# Editing a nanobody against a Kangiella sulfur relay protein

Target, a DsrH/TusB family sulfur relay protein from Kangiella: MKTLYILNNPQLFNQCSSAMNEEDALLLIENAVLLSDQLEPRPNYFVLEEDLIARGLNNNLEWQTKNYEGFVQLTLDCDKSVSWL

Starting nanobody, numbered sequentially along its chain: QVQLQESGGGLVQAGGSLRLSCAASGGNDFIFGMAWFRQAPGKAREFAAGIDNIYKRTDYEDSVKGRFTISRDNAKNTMYLQMNSLKPEDTAVYYCAATTPGTDSPLSLEGQYDYWGKGTQVTVSS

Predicted starting complex, target first:
């Protein structure tokens, strides 16, 4: 079972990541995209491109990005999603 | 769990400069905030400077503002304290502190920091 975790509050990252299984996916949205400037990228970590652009972030650590269409694809690729707000 | 290692302390003449480093290692948790506290002989430990690793906010105790600059190197997972125009009253053991829970608490709030280094001595001679 693959769960998509959607995180919008960077302060909840440690709680969110501790709940994830190795197979699960993480999508950073809104202010949580600031974590992409701090955390090393992983194959299961994604960041919403629109929210990077809105905050002037250059994606220097080269996180995998998704636009809204890619967000839909992530949701379809997972068995369920959890909004970690 | 998270381990903190301070370095860069030493003896310096008044008006001089030192750069303290705090390297974080171990643990799986993201470190949301880091700070330097200092303890002069016979005094309570007090806040010197802090940094929020997400929003890059900084805070300084009034007596060090303009002289001390806190920063972080993401690639090295290391916090720095650049101390310029040092005064004898800056003599203290400087402790690195870190917190893994995310919080809106002021950076100066000592009770939020779960991890502490062993300290590094800074001595400023007149």
């Amino acid at each position: 079972m693959k769960t998509l975790y959607i995180l919008n509050n960077p302060q909840l990252f440690n709680q969110c990541s501790s709940a994830m299984n190795e197979e699960d996916a993480l999508l950073l949205i809104e202010n949580a995209v600031l974590l992409s400037d701090q955390l090393e990228p992983r194959p299961n970590y994604f960041v919403l491109e629109e929210d990077l652009i809105a905050r002037g972030l250059n994606n220097n650590l080269e996180w995998q990005t998704k636009n809204y269409e890619g967000f839909v694809q992530l949701t379809l690729d997972c068995d369920k999603s959890v909004s970690w707000l | 769990q998270v381990q903190l290692q301070e370095s860069g302390g030493g003896l310096v003449q008044a008006g001089g400069s030192l750069r303290l480093s705090c390297a974080a290692s171990g643990g799986n948790d993201f470190i949301f905030g880091m700070a330097w506290f200092r303890q002069a002989p016979g005094k309570a430990r007090e806040f010197a400077a802090g940094i929020d690793n997400i929003y890059k906010r900084t805070d300084y105790e009034d007596s060090v503002k303009g002289r001390f600059t806190i920063s972080r190197d993401n690639a090295k997972n290391t916090m720095y304290l650049q101390m310029n125009s040092l005064k004898p009253e800056d003599t203290a053991v400087y402790y690195c502190a870190a917190t893994t829970p995310g919080t809106d608490s002021p950076l100066s709030l000592e009770g939020q920091y779960d991890y502490w280094g062993k300290g590094t001595q800074v001595t400023v001679s007149s």

All structures and changes in binding described here are predicted, not measured.

## Design 1: Asn53Asp + Tyr55Leu + Asp104Ala

Edits are made on the template, the best design so far, initially the starting nanobody. In its CDR2, Asn53's backbone hydrogen-bonds to target Gln38 and Tyr55 rests against target Leu34. In CDR3, Asp104 hydrogen-bonds to target Gln11.

Predicted binding trails the template's by far. No reliable pose emerges, but losing both an aromatic ring and a hydrogen-bonding carboxylate may be costly.

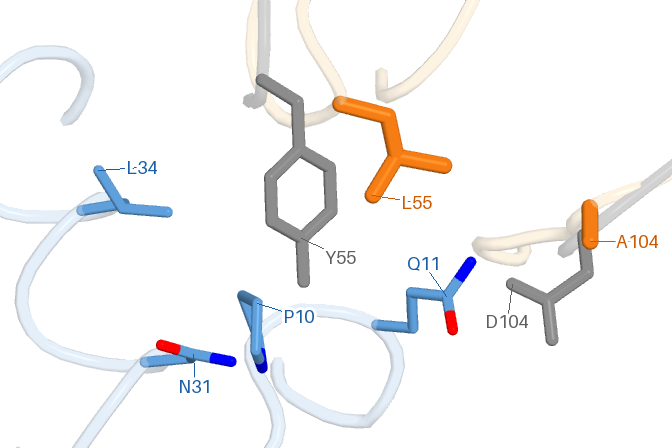
Tyr55Leu and Asp104Ala near target Pro10, Gln11, Asn31 and Leu34, with old side chains gray, new ones orange and target residues blue. Only one of the repeated predictions is pictured each time, with dashes for its possible hydrogen bonds; the text follows the consensus of the predictions, so the two can differ.

## Design 2: Phe32Val + Lys56Glu

Phe32 in CDR1 covers target Pro10 and Gln11, while Lys56 in CDR2 grazes target Asp37 and Gln38.

Modelled association is strongly disfavored relative to the template, and the pose is uncertain. Valine may not reach the target's loop, and glutamate could repel Asp37.

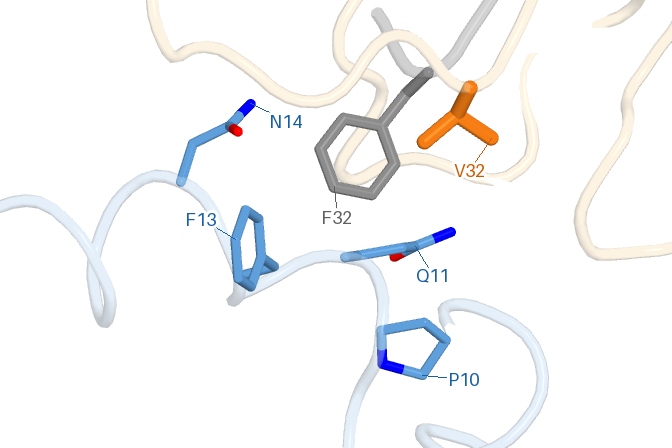
Phe32Val with target Pro10, Gln11, Phe13 and Asn14.

## Design 3: Thr100Ser + Thr103Ile

These CDR3 threonines hydrogen-bond through their backbones, Thr100 to target Asn14 and Thr103 to target Gln11.

Against the template, the variant ranks far lower for predicted binding and cannot be placed reliably. Both backbone bonds remain chemically possible, so the side chains may matter through loop shape.

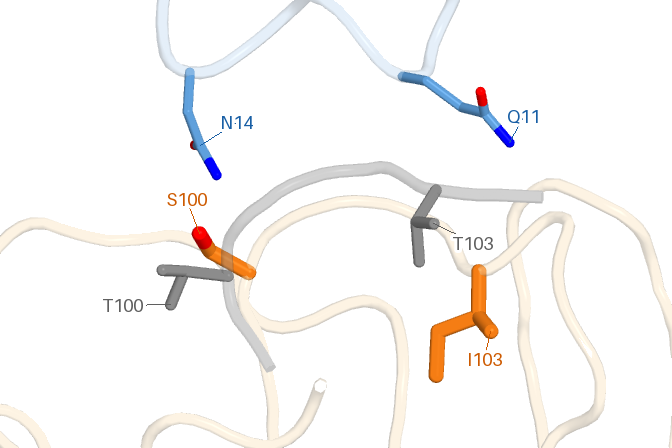
Thr100Ser and Thr103Ile, laid onto the earlier design's pose, with target Gln11 and Asn14.

## Design 4: Tyr55Arg + Gly102Leu

Tyr55 lies against target Leu34, and Gly102 in CDR3 only brushes target Gln11.

The expected effect is much weaker binding, with no dependable pose. Charged arginine may suit the leucine poorly, and replacing glycine could restrict CDR3's backbone.

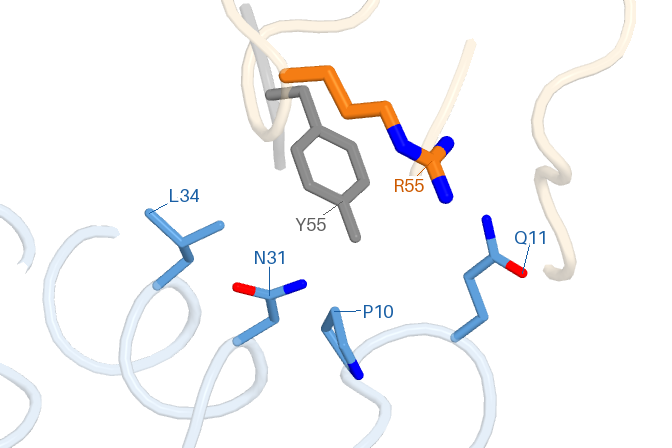
Tyr55Arg with target Pro10, Gln11, Asn31 and Leu34.

## Design 5: Thr100His + Gly102Tyr

Thr100's backbone bonds to target Asn14, and Gly102 sits at the edge of target Gln11.

Computed binding falls far behind the template's. The pose is unresolved, though two added rings could crowd this stretch of CDR3.

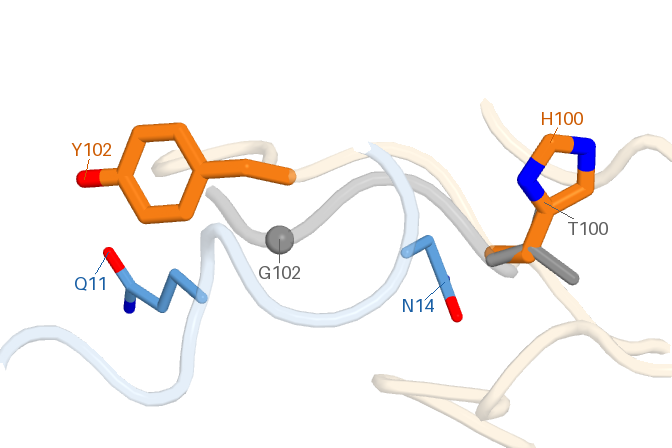
Thr100His and Gly102Tyr with target Gln11 and Asn14.

## Design 6: Asp29Lys + Phe30Gln + Ile54Phe

In CDR1, Asp29 leans on target Asn14. Phe30 bonds to that residue through its backbone and nestles among target Phe13, Leu35, Gln38 and Leu39. Ile54 in CDR2 contacts target Pro10, Leu34 and Leu35.

Predicted association is heavily disfavored, and no trustworthy pose results. Polar glutamine seems ill suited to Phe30's largely hydrophobic site, but the charge reversal or the bulkier residue 54 could also be responsible.

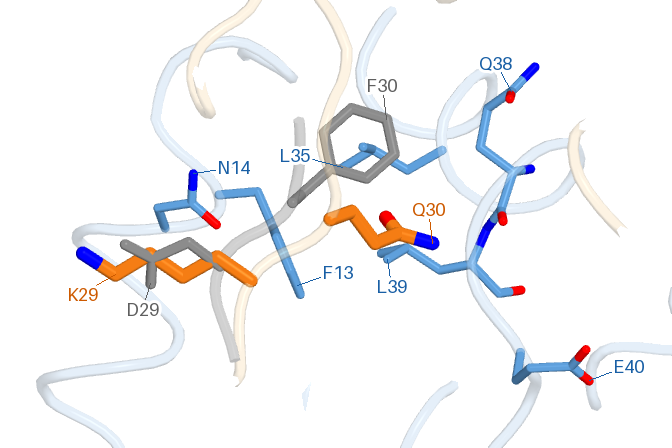
Asp29Lys and Phe30Gln, laid onto the earlier design's pose, with target Phe13, Asn14, Leu35, Gln38, Leu39 and Glu40.

## Design 7: Thr103Asn

Thr103 holds target Gln11 by a backbone hydrogen bond.

The variant ranks about level with the template for predicted binding and is not kept. Asn103 makes the same bond, which probably explains why this exchange of small polar residues matters little.

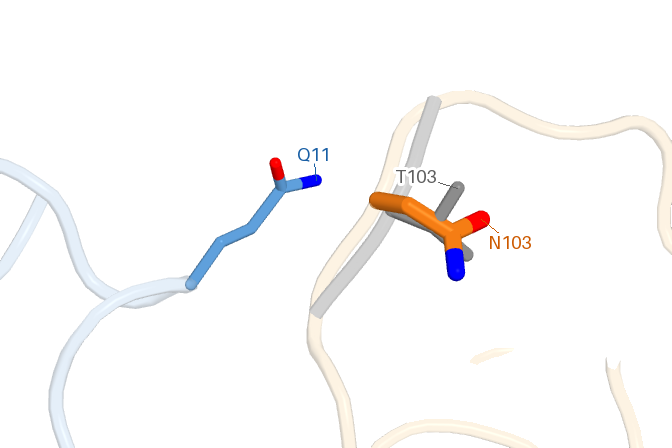
Thr103Asn with target Gln11.

## Design 8: Ile54Val

Ile54 meets the hydrophobic patch of target Pro10, Leu34 and Leu35.

Binding is expected to weaken, and the pose becomes uncertain. Valine is one carbon smaller and may fill the patch less well in this template.

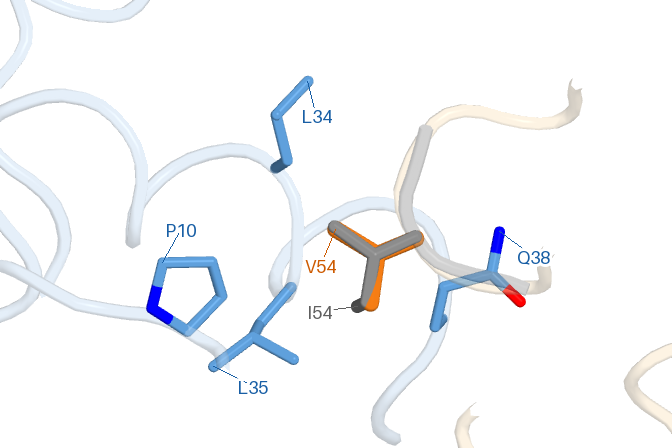
Ile54Val with target Pro10, Leu34, Leu35 and Gln38.

## Design 9: Asn53Ile

Asn53 engages target Gln38, a helix residue, through a backbone hydrogen bond.

Predicted binding surpasses the template's, so this design becomes the template. Ile53 packs against Gln38. Glutamine has a nonpolar stem beneath its amide, and a hydrophobic neighbor plausibly gains by covering it.

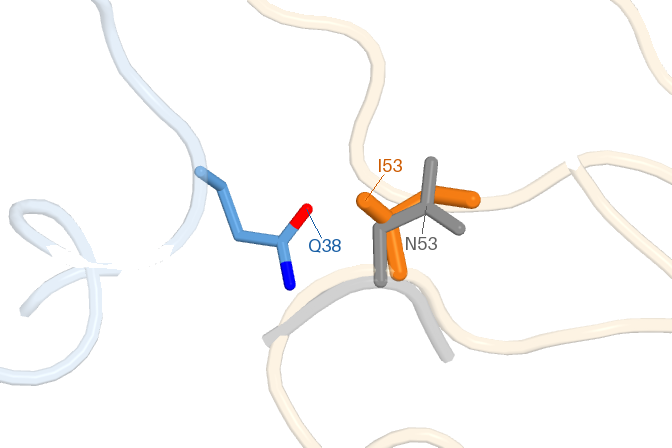
Asn53Ile with target Gln38.

## Design 10: Asp29Thr + Thr100Val + Gly102Glu

Asp29 and Thr100's backbone both meet target Asn14, while Gly102 skims target Gln11.

Modelled association is far less favorable than the template's, with no settled pose. Valine keeps threonine's shape without its hydroxyl, which might matter, as might the lost glycine or relocated negative charge.

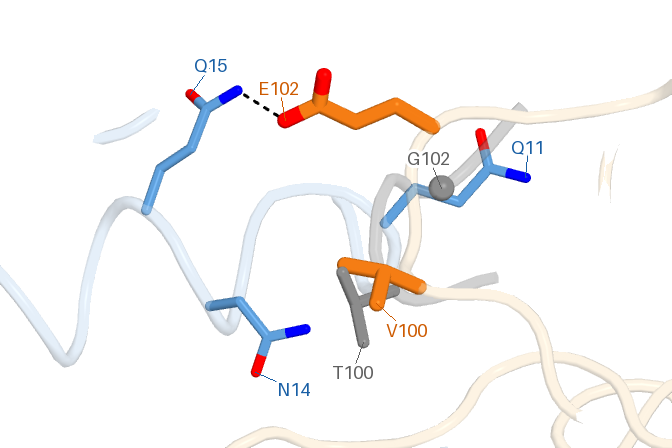
Thr100Val and Gly102Glu with target Gln11, Asn14 and Gln15.

## Design 11: Tyr55Gln

Tyr55 sets its ring against target Leu34.

The variant ranks below the template for predicted binding, and its placement is unreliable. This single edit suggests that Leu34 prefers a broad aromatic surface to a flexible polar chain.

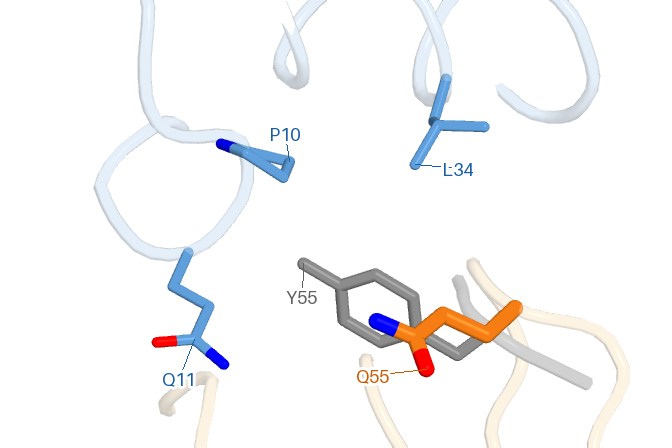
Tyr55Gln with target Pro10, Gln11 and Leu34.

## Design 12: Phe32Lys + Thr100Gln

Phe32 rests on target Pro10 and Gln11, and Thr100's backbone bonds to target Asn14.

Binding is predicted to weaken sharply, without a clear pose. Lysine cannot offer proline a flat ring to stack on, and the longer glutamine may disturb CDR3.

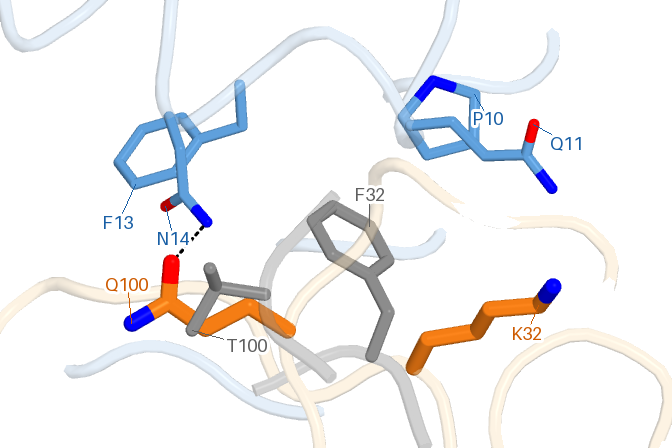
Phe32Lys and Thr100Gln with target Pro10, Gln11, Phe13 and Asn14.

## Design 13: Gly33Lys + Thr103Asn

Gly33 in CDR1 has no lasting target contact, while Thr103's backbone bonds to target Gln11.

Computed binding exceeds the template's, and both edits are carried forward. Asn103 retains the bond, and Lys33 makes no stable contact. Thr103Asn alone is neutral on the earlier template, which hints at an indirect role for Lys33, but the contacts do not explain the gain.

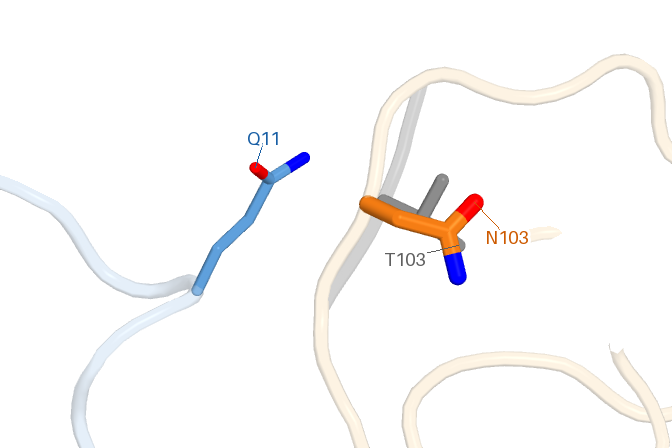
Thr103Asn with target Gln11.

## Design 14: Asn28His

Asn28 in CDR1 makes no consistent contact with the target.

Predicted association is on par with the template's, and the edit is dropped. His28 also stays clear of the target, presumably leaving the interface undisturbed.

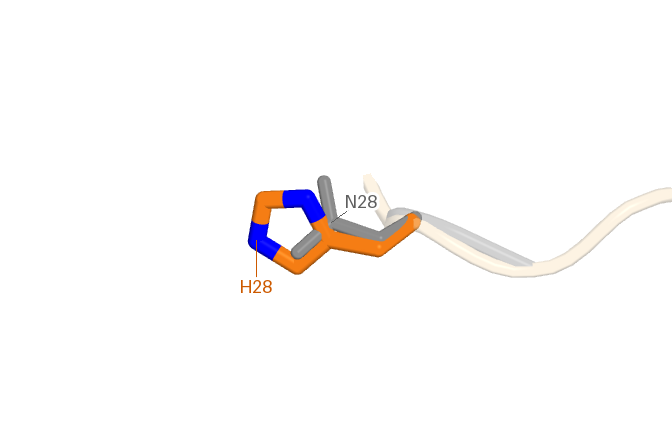
Asn28His, with no target residue close enough to draw.

## Design 15: Ser105Glu + Gln112Ile

Neither of these CDR3 residues touches the target consistently.

The variant ranks above the template for predicted binding and replaces it. Neither new residue forms a lasting contact, so the interface offers no explanation. An effect on CDR3's shape is possible.

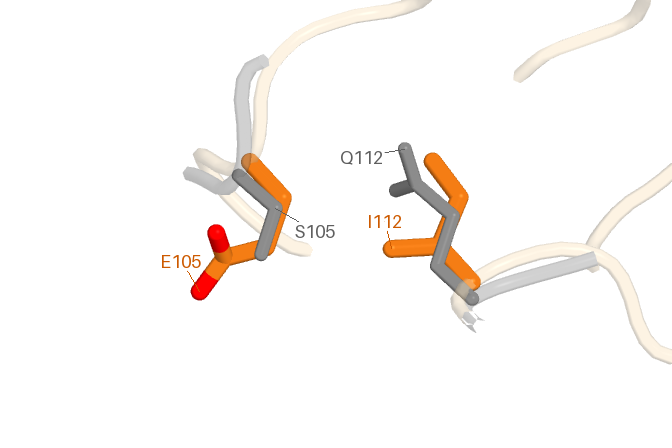
Ser105Glu and Gln112Ile, with no target residue close enough to draw.

## Design 16: Asp29Ser + Gly102Asp + Asn103Gly

Asp29 lies against target Asn14. Gly102 grazes target Gln11, to which Asn103's backbone bonds.

The expected result is much weaker binding. Asp102 presses against Gln11, but Ser29 and Gly103 only brush their partners, and the hydrogen bonds from binder positions 103 and 104 both vanish. Framework Asn74 switches its bond from target Gln38's backbone to its side chain. The new packing probably cannot repay the lost bonds to Gln11.

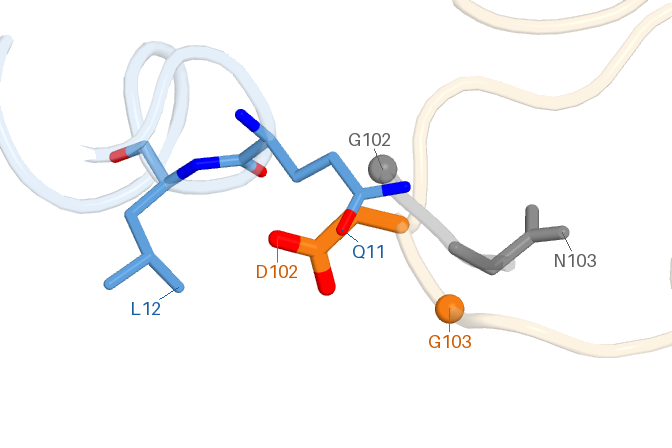
Gly102Asp and Asn103Gly with target Gln11 and Leu12.

## Design 17: Ile54Val + Arg57Thr + Pro101Glu

Ile54 contacts target Pro10, Leu34 and Leu35. Arg57 in CDR2 and Pro101 in CDR3 have no steady partners on the target.

Predicted binding surpasses the template's, and all three edits are kept. Val54 retains Pro10 and Leu34 but loses Leu35, while Thr57 and Glu101 form no lasting contacts. The contacts do not account for the gain. Since Ile54Val alone is unfavorable in design 8, its effect may be offset here or depend on the surrounding sequence.

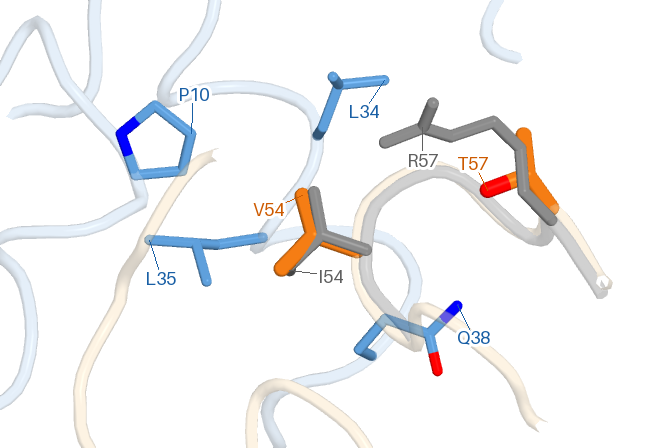
Ile54Val and Arg57Thr with target Pro10, Leu34, Leu35 and Gln38.

## Design 18: Phe32Leu + Gly102Glu + Asp104Phe

All three positions meet target Gln11: Phe32 covers it along with target Pro10, Gly102 brushes it, and Asp104 hydrogen-bonds to it.

Modelled association is strongly disfavored relative to the template. Glu102 bonds to target Asn9 and packs against target Gln11 and Leu12, but Leu32 loses Pro10 and Phe104 has no stable contact. These losses seem to outweigh the additions.

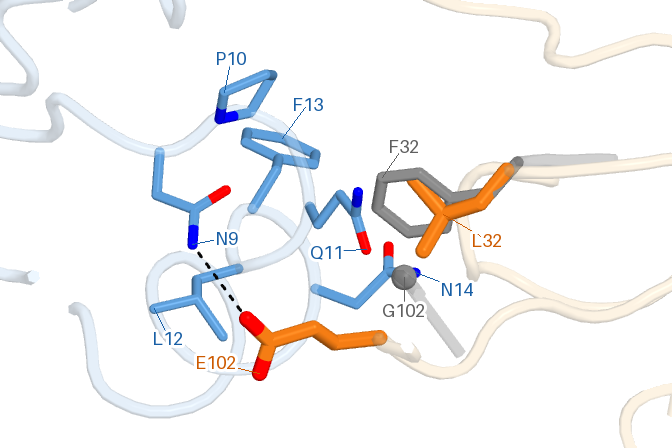
Phe32Leu and Gly102Glu with target Asn9, Pro10, Gln11, Leu12, Phe13 and Asn14.

## Design 19: Asn28Arg + Asn103Ser + Glu105Gly

Asn103's backbone bonds to target Gln11, whereas Asn28 and Glu105 have no regular target contact.

The variant ranks below the template for predicted binding. Ser103 keeps the bond, Arg28 and Gly105 stay unengaged, and binder Phe30 even gains contact with target Leu39. The contacts leave the decline unexplained, though glycine might loosen CDR3.

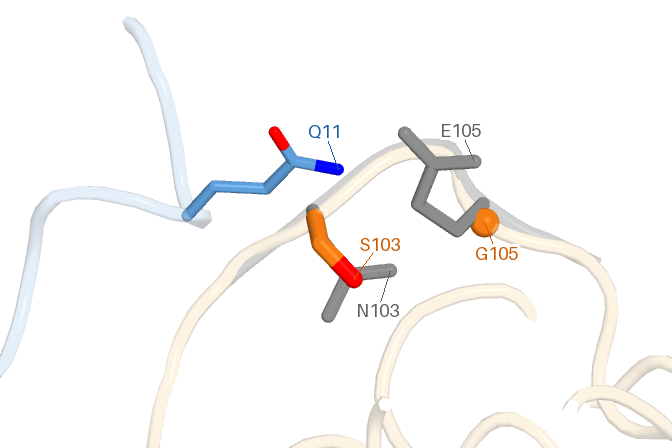
Asn103Ser and Glu105Gly with target Gln11.

## The resulting nanobody

The best overall is design 17, carrying Gly33Lys + Asn53Ile + Ile54Val + Arg57Thr + Pro101Glu + Thr103Asn + Ser105Glu + Gln112Ile. Its predicted binding is far better than the starting nanobody's, and its interface is modelled with confidence.

Final sequence: QVQLQESGGGLVQAGGSLRLSCAASGGNDFIFKMAWFRQAPGKAREFAAGIDIVYKTTDYEDSVKGRFTISRDNAKNTMYLQMNSLKPEDTAVYYCAATTEGNDEPLSLEGIYDYWGKGTQVTVSS

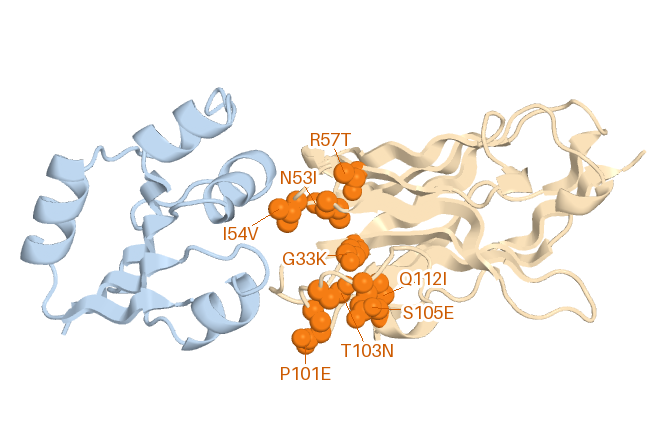
The whole final complex, with the target pale blue, the binder pale orange and side chains that differ from the start as orange spheres.

## What this target wants

The predictions favor hydrophobic and aromatic binder residues over the target's nonpolar surface. Phe30 lies against target Phe13, Leu35 and Gln38, Phe32 against Pro10 and Gln11, Val54 against Pro10 and Leu34, and Tyr55 against Leu34. Single edits support keeping tyrosine at 55 and placing isoleucine at 53, where it covers target Gln38 and, in the final model, also bonds to it through its backbone. Position 54 takes isoleucine or valine depending on context.

Polar contacts complete the site. The backbones of binder Phe30 and Thr100 bond to target Asn14, with Asp29 alongside. Binder Asp104 and the backbone of residue 103, threonine or asparagine, bond to target Gln11. Binder Lys56 forms a salt bridge with target Asp37, and Asn74 bonds to target Gln38's backbone.

The predictions argue against removing the aromatic rings, reversing Lys56's charge, or replacing Thr100, Gly102 or Asp104, although most of this evidence comes from combined edits. They disfavor designs that trade the hydrogen bonds to Gln11 for new contacts nearby, and they suggest keeping the accepted edits outside the interface, whose individual contributions remain unknown.